The target was Bgt_avrF2_1, from Blumeria graminis.

Target sequence: MKIFSVVSLTAILSHLTPSIEAVSSNYKCDRLVLGGDIIDRQIEKTFPIYQGNVHPGYEPHHVFSTVNFFVYYNFGKGTILFSKKTLFPTNLSRVYQVQFAVEFSVQKKPLSVKVKFNENEYTCEPTTEEADVHQGMT

Starting nanobody, numbered sequentially along the chain, as is the target: QVQLQESGGGLVQAGGSLRLSCAASGSSFSDARVTWYRQAPGKQREWVATMHEGYPPSYASSVEGRFTLSRDNAKNTVYLQMNSLKPEDTAVYYCNLRTFFDEYWGQGTQVTVSS

This is the structural model for those sequences.
């Protein structure tokens, strides 16, 4: 009776299985939640510009490149973001342009996310909260 | 307003050495990523080396072992030491400084390596 090594068969099957890349986490930037799908899209758009810089010395925690972009949000009257109260002269809702920057690895994974609003920069943290609805992005 | 000034280029014989400098005014290097690129006539821009505080420097395979990055934070300057130069290293060398939200380029410095 011949006994096959289960480890060898498992290794072969694992090698043939396509990789499944996880969607990036959402990021909480004070009270604003940036969608991980937006982060993924912006990294994918930017990566080809820098792909000639890829080499084996990059490790998973190394910053490969950075992308910055704007997202538009509709904030209600009296919204407080980044320790600032957003006031409107009328009761009209207002669309705000919010700037984000993402440092990412050669594996196209976000490593650090920051937001910039009214000349102030804030560090964002990964979150499981649902992303805020946006009105568009650049 | 950040401005970058490259210097140290010139004509050198194969096997020789040069040291390029990239000096910044108007910003600190301490939180920035500094990258050297080069562009030979009729070719696309090529990544050469990257320095980012807290990470080991990284180099293109074509220059690894021959080129070395260093930094002088007091002078707000990054250096590219180029040893064992080859004719294929002939190019305009550009310094790139990237912060979290901004990117800056220098004007370039010519390096010419004769056989």
């Amino acid at each position: 009776m011949k006994i096959f090594s289960v480890v060898s068969l498992t290794a072969i099957l694992s090698h043939l299985t396509p990789s499944i890349e996880a969607v990036s986490s959402n990021y909480k930037c004070d009270r604003l939640v940036l969608g991980g799908d937006i982060i993924d899209r912006q990294i994918e758009k930017t990566f080809p510009i820098y792909q000639g810089n890829v080499h084996p010395g990059y490790e998973p925690h190394h910053v490969f490149s950075t992308v910055n972009f704007f997202v538009y949000y509709n904030f209600g009257k009296g919204t407080i973001l980044f320790s600032k109260k957003t006031l409107f002269p009328t009761n009209l809702s207002r669309v705000y342009q919010v700037q984000f920057a993402v440092e990412f690895s050669v594996q196209k994974k976000p490593l650090s996310v920051k937001v910039k609003f009214n000349e102030n920069e804030y560090t964002c943290e990964p979150t499981t909260e649902e992303a805020d609805v946006h009105q568009g992005m650049t | 307003q950040v401005q970058l000034q490259e210097s140290g280029g010139g004509l050198v014989q194969a096997g020789g050495s040069l040291r390029l400098s990239c000096a910044a005014s108007g910003s600190s290097f301490s939180d920035a990523r500094v990258t050297w690129y080069r562009q030979a006539p009729g070719k696309q821009r090529e990544w050469v080396a990257t320095m980012h505080e807290g990470y080991p420097p990284s180099y293109a395979s074509s220059v690894e072992g021959r080129f070395t990055l260093s930094r002088d934070n007091a002078k707000n300057t990054v250096y590219l030491q180029m040893n064992s130069l080859k004719p294929e290293d002939t190019a305009v060398y550009y310094c790139n400084l990237r912060t979290f939200f901004d990117e800056y380029w220098g004007q370039g410095t010519q390096v010419t390596v004769s056989s």

All structures here were computed, and every verdict on binding reflects a modelled interface rather than a measurement.

The first design, H52K+T99R, was predicted to bind far worse than the starting nanobody. The binder's H52, in CDR2, had rested against target V63, while T99 in CDR3 had no steady partner. Lysine may be a poor neighbor for a hydrophobic valine, but the variant could not be placed on the target with confidence, and either new positive charge could have been responsible.

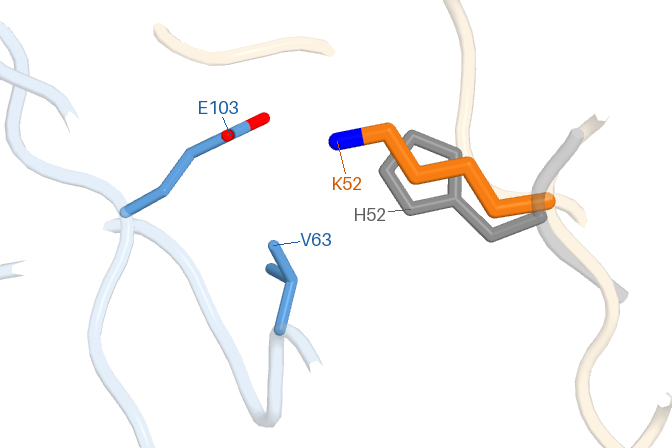
H52K overlaid on the earlier pose near target V63 and E103, with the old side chain gray, the new one orange and target residues blue. Only one of the repeated predictions is pictured each time, with dashes for its possible hydrogen bonds; some don't hold up in repeat predictions, and the text doesn't count them.

D31S+F100L ranked worse and also lacked a reliable pose. D31, in CDR1, had made no lasting contact, whereas the binder's F100, in CDR3, had lain across the target's strand residues A101, E103, S112, V113 and K114. Leucine is still hydrophobic, but it may cover such a patch less well than a broad, flat ring.

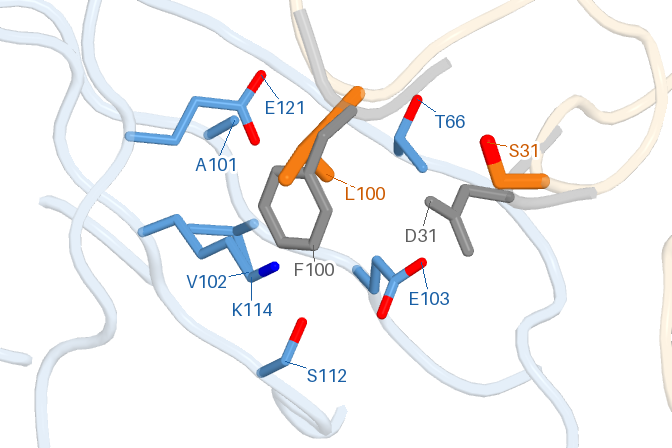
D31S+F100L, with target residues including A101, E103, S112 and K114.

F100T+D102R was predicted to impair binding. Threonine offered a much smaller, partly polar side chain to the same patch, and D102R reversed the charge of a CDR3 residue that had only grazed target N68. With no dependable model of the complex, lost packing was a plausible explanation but not an established one.

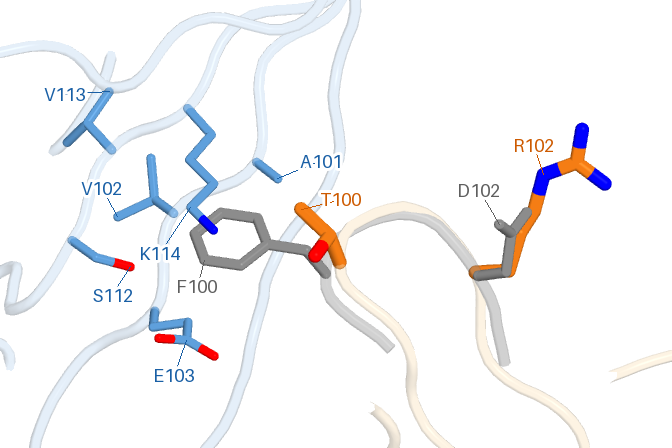
F100T+D102R beside target A101, E103, S112, V113 and K114.

F100Y+F101G was predicted to destabilize the complex greatly. The binder's F101 had the most extensive contacts of any position, packing against target Q99, F100, A101, K114, V115, K116 and E121 while its backbone hydrogen-bonded to N68. Glycine removed that whole side chain and probably loosened the loop. No convincing binding mode emerged.

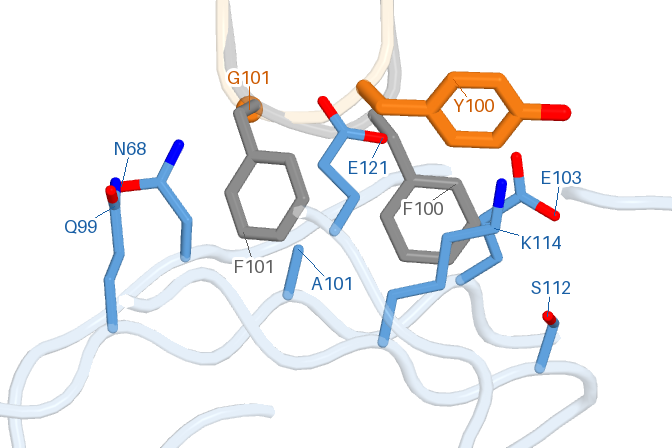
F100Y+F101G superimposed on the earlier pose, with target N68, Q99, A101, E103 and K114.

F100Y+F101Y likewise ranked far worse, with the binder's placement uncertain. Both rings were retained and each gained only a hydroxyl, so aromatic character alone was not enough. At least one site may lack room or a hydrogen-bonding partner for that extra group.

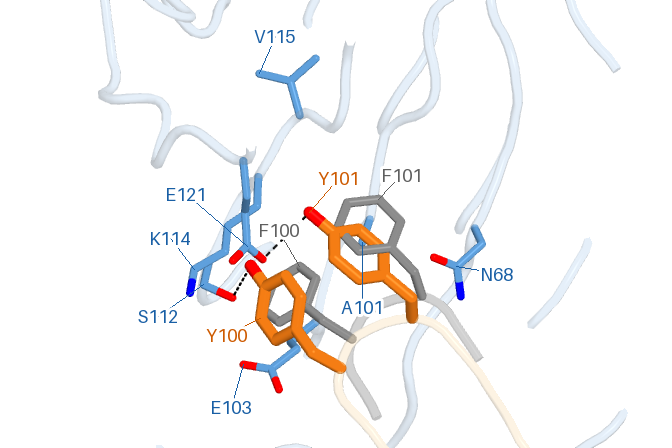
F100Y+F101Y among target N68, A101, E103, K114, V115 and E121.

P56F+F101P was predicted to be strongly deleterious and gave no trustworthy pose. The binder's P56, in CDR2, had sat against target H62, and phenylalanine there changed both bulk and backbone freedom. Proline at 101 gave up the aromatic ring and has no backbone NH, which might also have disturbed the link to target N68.

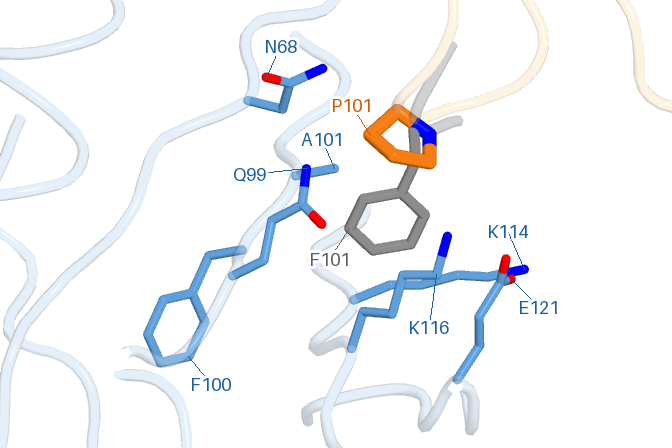
F101P placed on the earlier pose, near target N68, Q99, F100, K114 and K116.

S58Y+R98P was predicted to be neutral, so the starting nanobody remained the working design. In CDR2, the binder's S58 had touched target H55, and the tyrosine packed against the target's own Y58 instead. In CDR3, R98 had hydrogen-bonded to target Y50 and the backbone of T66, while proline made no steady contact. The binder's Y55 also lost its packing against target V63. The new aromatic contact may have offset these losses, or the arginine may have contributed less than its bonds suggested.

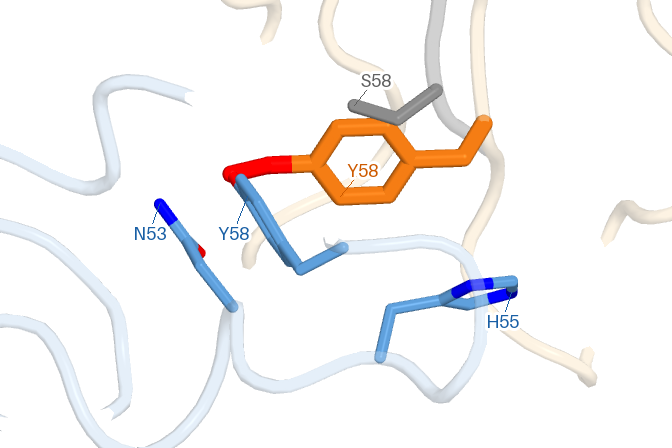
S58Y with target N53, H55 and Y58.

Y55R+F101D was predicted to bind much worse. The binder's Y55, in CDR2, had covered target H62 and V63, so both substitutions exchanged a packing ring for a charge. Aspartate at 101 would be costly to bury and might be repelled by target E121, although no pose was reliable enough to show this.

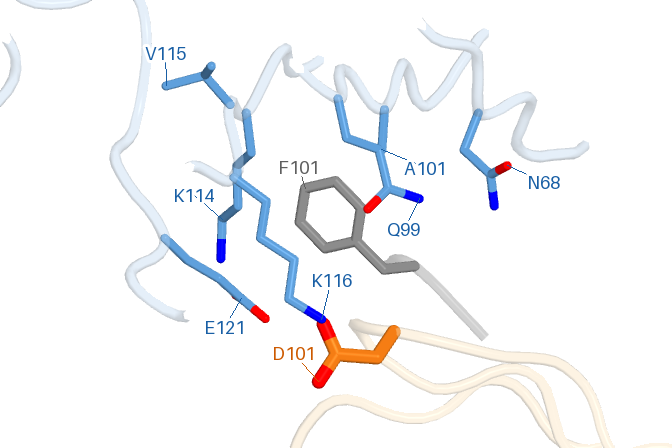
F101D overlaid on the earlier pose, with target N68, Q99, K114, K116 and E121.

Y59M+F100E ranked far below the working design and left the binding mode unresolved. The binder's Y59, in CDR2, had only brushed target H55, so there was little direct contact to lose. Glutamate at 100 seemed the likelier problem, since it would bring a negative charge to a patch that includes target E103, even with K114 nearby.

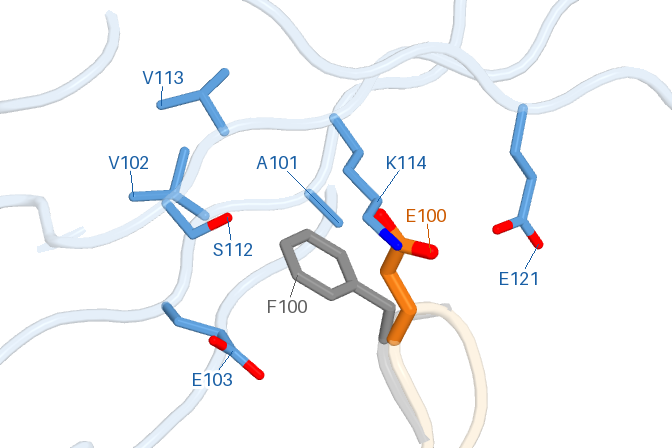
F100E superimposed on the earlier pose, beside target A101, E103, S112 and K114.

P56K+F101R was predicted to impair binding severely. Lysine replaced the compact proline next to target H62, and arginine replaced the central ring. Although arginine could in principle pair with target E121, it would also lie near K114 and K116. The model found no credible arrangement.

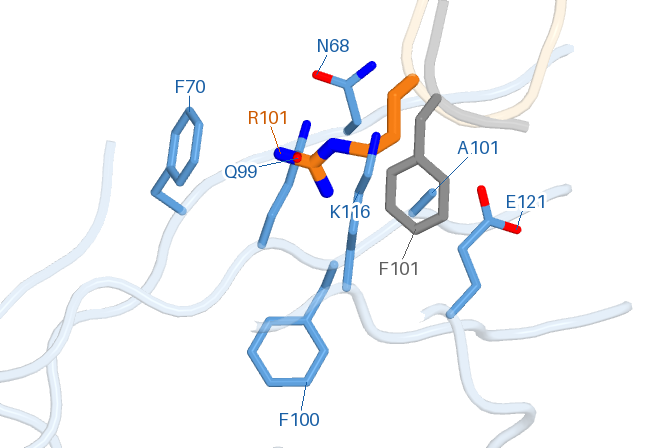
F101R placed on the earlier pose, near target N68, F70, Q99, K116 and E121.

R33K+F101K was also predicted to bind far worse, again without a dependable pose. The binder's R33, in CDR1, had packed against target S65 and hydrogen-bonded to T66. Lysine kept its charge but not its flat guanidinium group. At 101, a flexible, charged chain was presumably a poor substitute for a rigid, nonpolar ring.

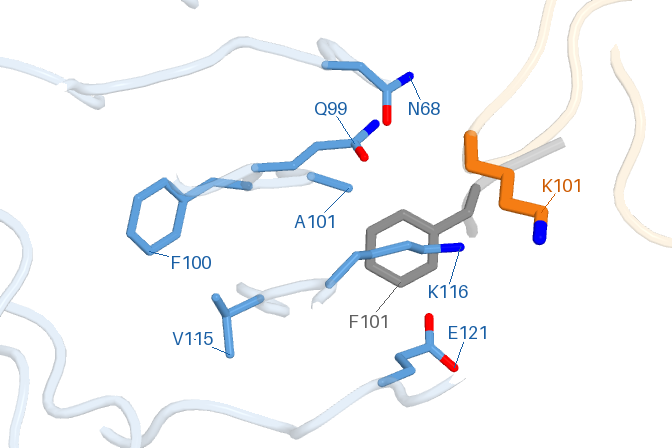
F101K among target N68, Q99, F100, V115, K116 and E121.

R33Y+Y55F ranked worse. Tyrosine at 33 changed the reach and geometry of the group that had bonded to target T66, while phenylalanine at 55 kept the ring beside target H62 and V63 but dropped its hydroxyl. Either polar group might have mattered, and the pose was too uncertain to tell.

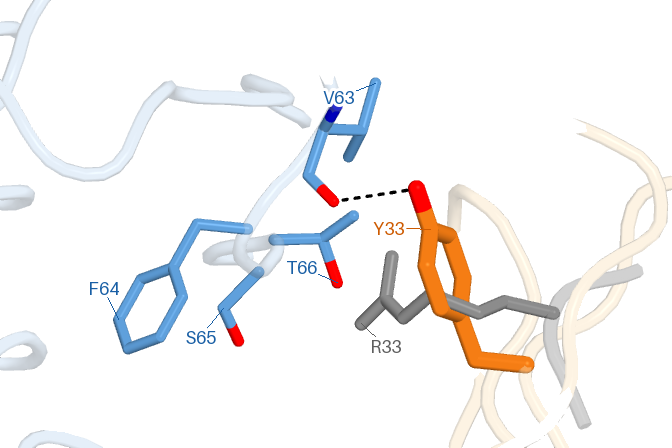
R33Y alongside target V63, F64, S65 and T66.

S58T+Y59L was predicted to improve binding and became the working design. Threonine kept serine's contact with target H55 and also reached target Y58, plausibly through its extra methyl group. Leucine at 59 only skimmed H55, as the tyrosine had. The visible gain was therefore at 58, though the two substitutions were not tested separately.

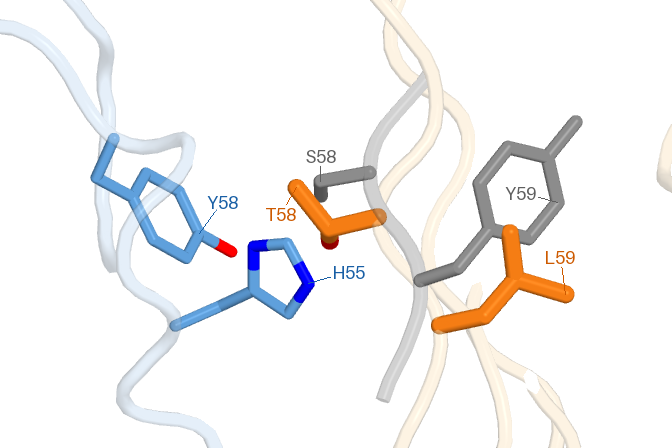
S58T+Y59L next to target H55 and Y58.

L59W+F101G was predicted to be highly deleterious relative to this new working design. Tryptophan added bulk at the edge of the interface near target H55, while glycine again stripped away the most widely connected side chain. The binder no longer settled into a clear pose, consistent with a dependence on its F101.

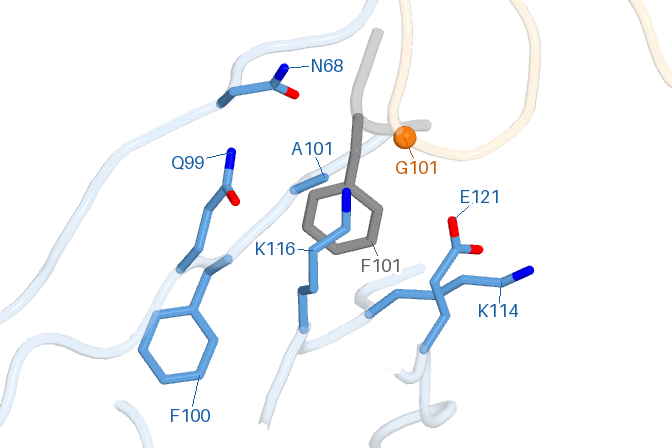
F101G overlaid on the earlier pose, with target N68, Q99, F100, K114 and K116.

T58S+F100P ranked far worse. Back at serine, binder position 58 lost its packing against target Y58 and only grazed H55. In the working design, the binder's F100 had covered target A101, E103, S112 and K114, but proline held on to K114 alone. Both parts of the interface thus lost contact.

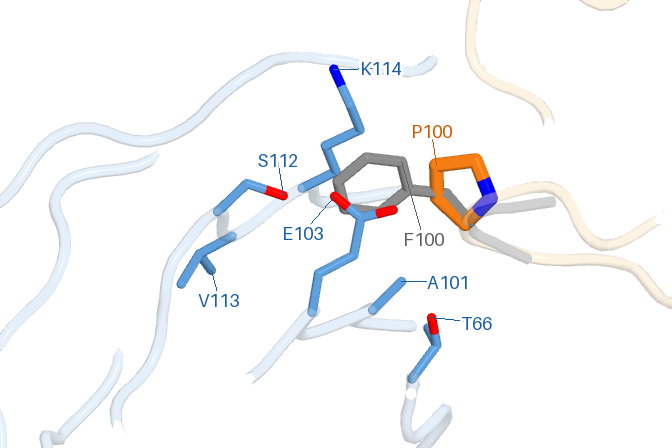
F100P near target T66, A101, E103, S112 and K114.

T58S+F100A was predicted to destabilize the complex, though less sharply. Serine had no steady partner, and alanine made only glancing contact with target T66, N68, A101 and K114. This design differed from the previous one only at binder position 100, which suggested that proline carried a cost beyond the missing ring, perhaps by constraining the CDR3 backbone.

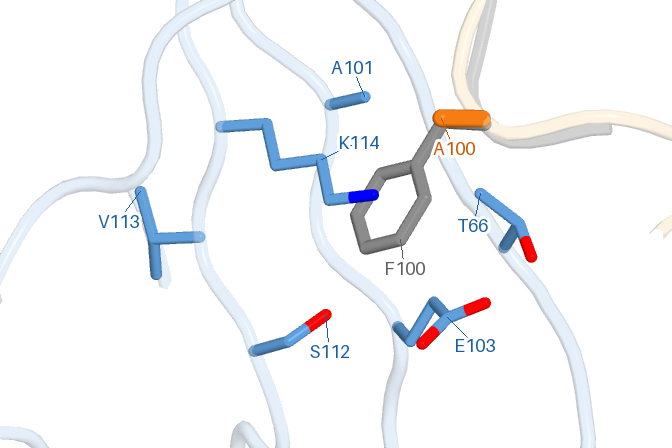
F100A near target T66, A101, E103, S112 and K114.

T58W+R98K was predicted to bind far better and became the working design. Where threonine had touched target H55 and Y58, the large indole ring also reached G57 and H62, spreading across this loop. Lysine kept arginine's hydrogen bonds to target Y50 and the T66 backbone, along with its packing on T66, and added a bond to S65. Its compact amino group may suit this cluster of oxygen atoms.

Elsewhere, the binder's framework Y37 gained packing against target N53, its F100 picked up target V113, and its E103 formed a hydrogen bond to target Y50. The whole interface appeared to fit more closely, but the credit could not be divided between the two substitutions.

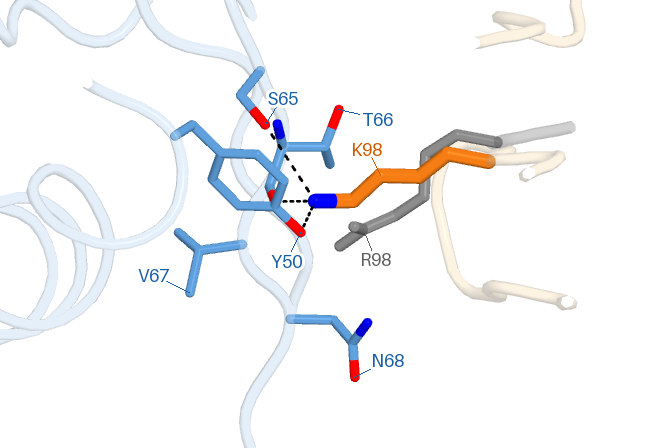
R98K with target Y50, S65, T66, V67 and N68.

W58Y+F101Q ranked far worse than the working design and could not be positioned reliably. Tyrosine offered a smaller ring to the target's H55 to H62 loop, and glutamine put a polar amide in place of the binder's F101. Since tyrosine at 58 had appeared earlier in a neutral design, the lost phenylalanine was the stronger suspect.

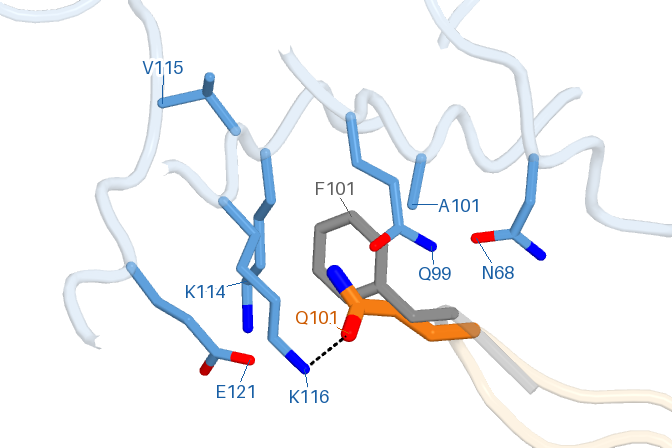
F101Q superimposed on the earlier pose, beside target N68, Q99, K114, K116 and E121.

The best design overall carried S58W+Y59L+R98K relative to the starting nanobody. It was predicted to bind far better than the start, with a confidently modelled interface.

Its sequence was: QVQLQESGGGLVQAGGSLRLSCAASGSSFSDARVTWYRQAPGKQREWVATMHEGYPPWLASSVEGRFTLSRDNAKNTVYLQMNSLKPEDTAVYYCNLKTFFDEYWGQGTQVTVSS

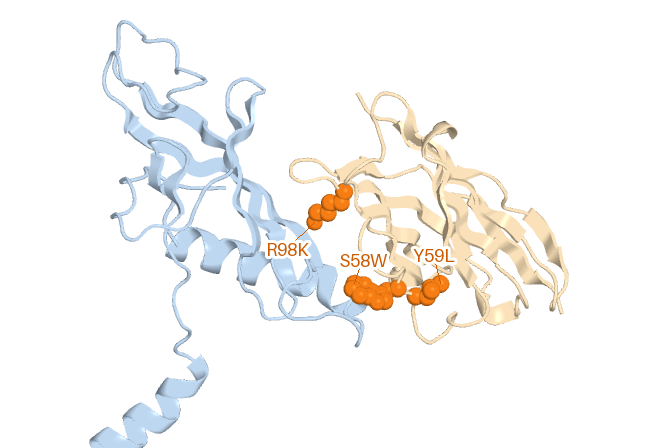
The whole final complex, with the target pale blue, the binder pale orange and the side chains that differ from the start as orange spheres.

For this target, the predictions favored two phenylalanines in CDR3, lying against the strands that carry target Q99 to E103 and S112 to K116. Every design that replaced the binder's F101 ranked far worse, and every one that replaced its F100 ranked worse or far worse. Each included a second substitution, but the pattern was consistent.

The predicted gains came with more packing at binder position 58, best of all a tryptophan across target H55, G57, Y58 and H62. That tryptophan was paired with lysine at 98, a hydrogen-bond donor for target Y50, S65 and the T66 backbone. Leucine at 59 was carried along with no clear role of its own.

Around these, the best model kept the binder's R33 bonded to target T66, and its Y55 against H62 with a hydrogen bond to the V63 backbone. The binder's framework Y37 and W47 met target N53, and its E103 bonded to Y50. The predictions favored preserving this supporting network and filling the loop site with a large aromatic side chain, while avoiding smaller, polar or charged residues, proline and even a pair of tyrosines at binder positions 100 and 101.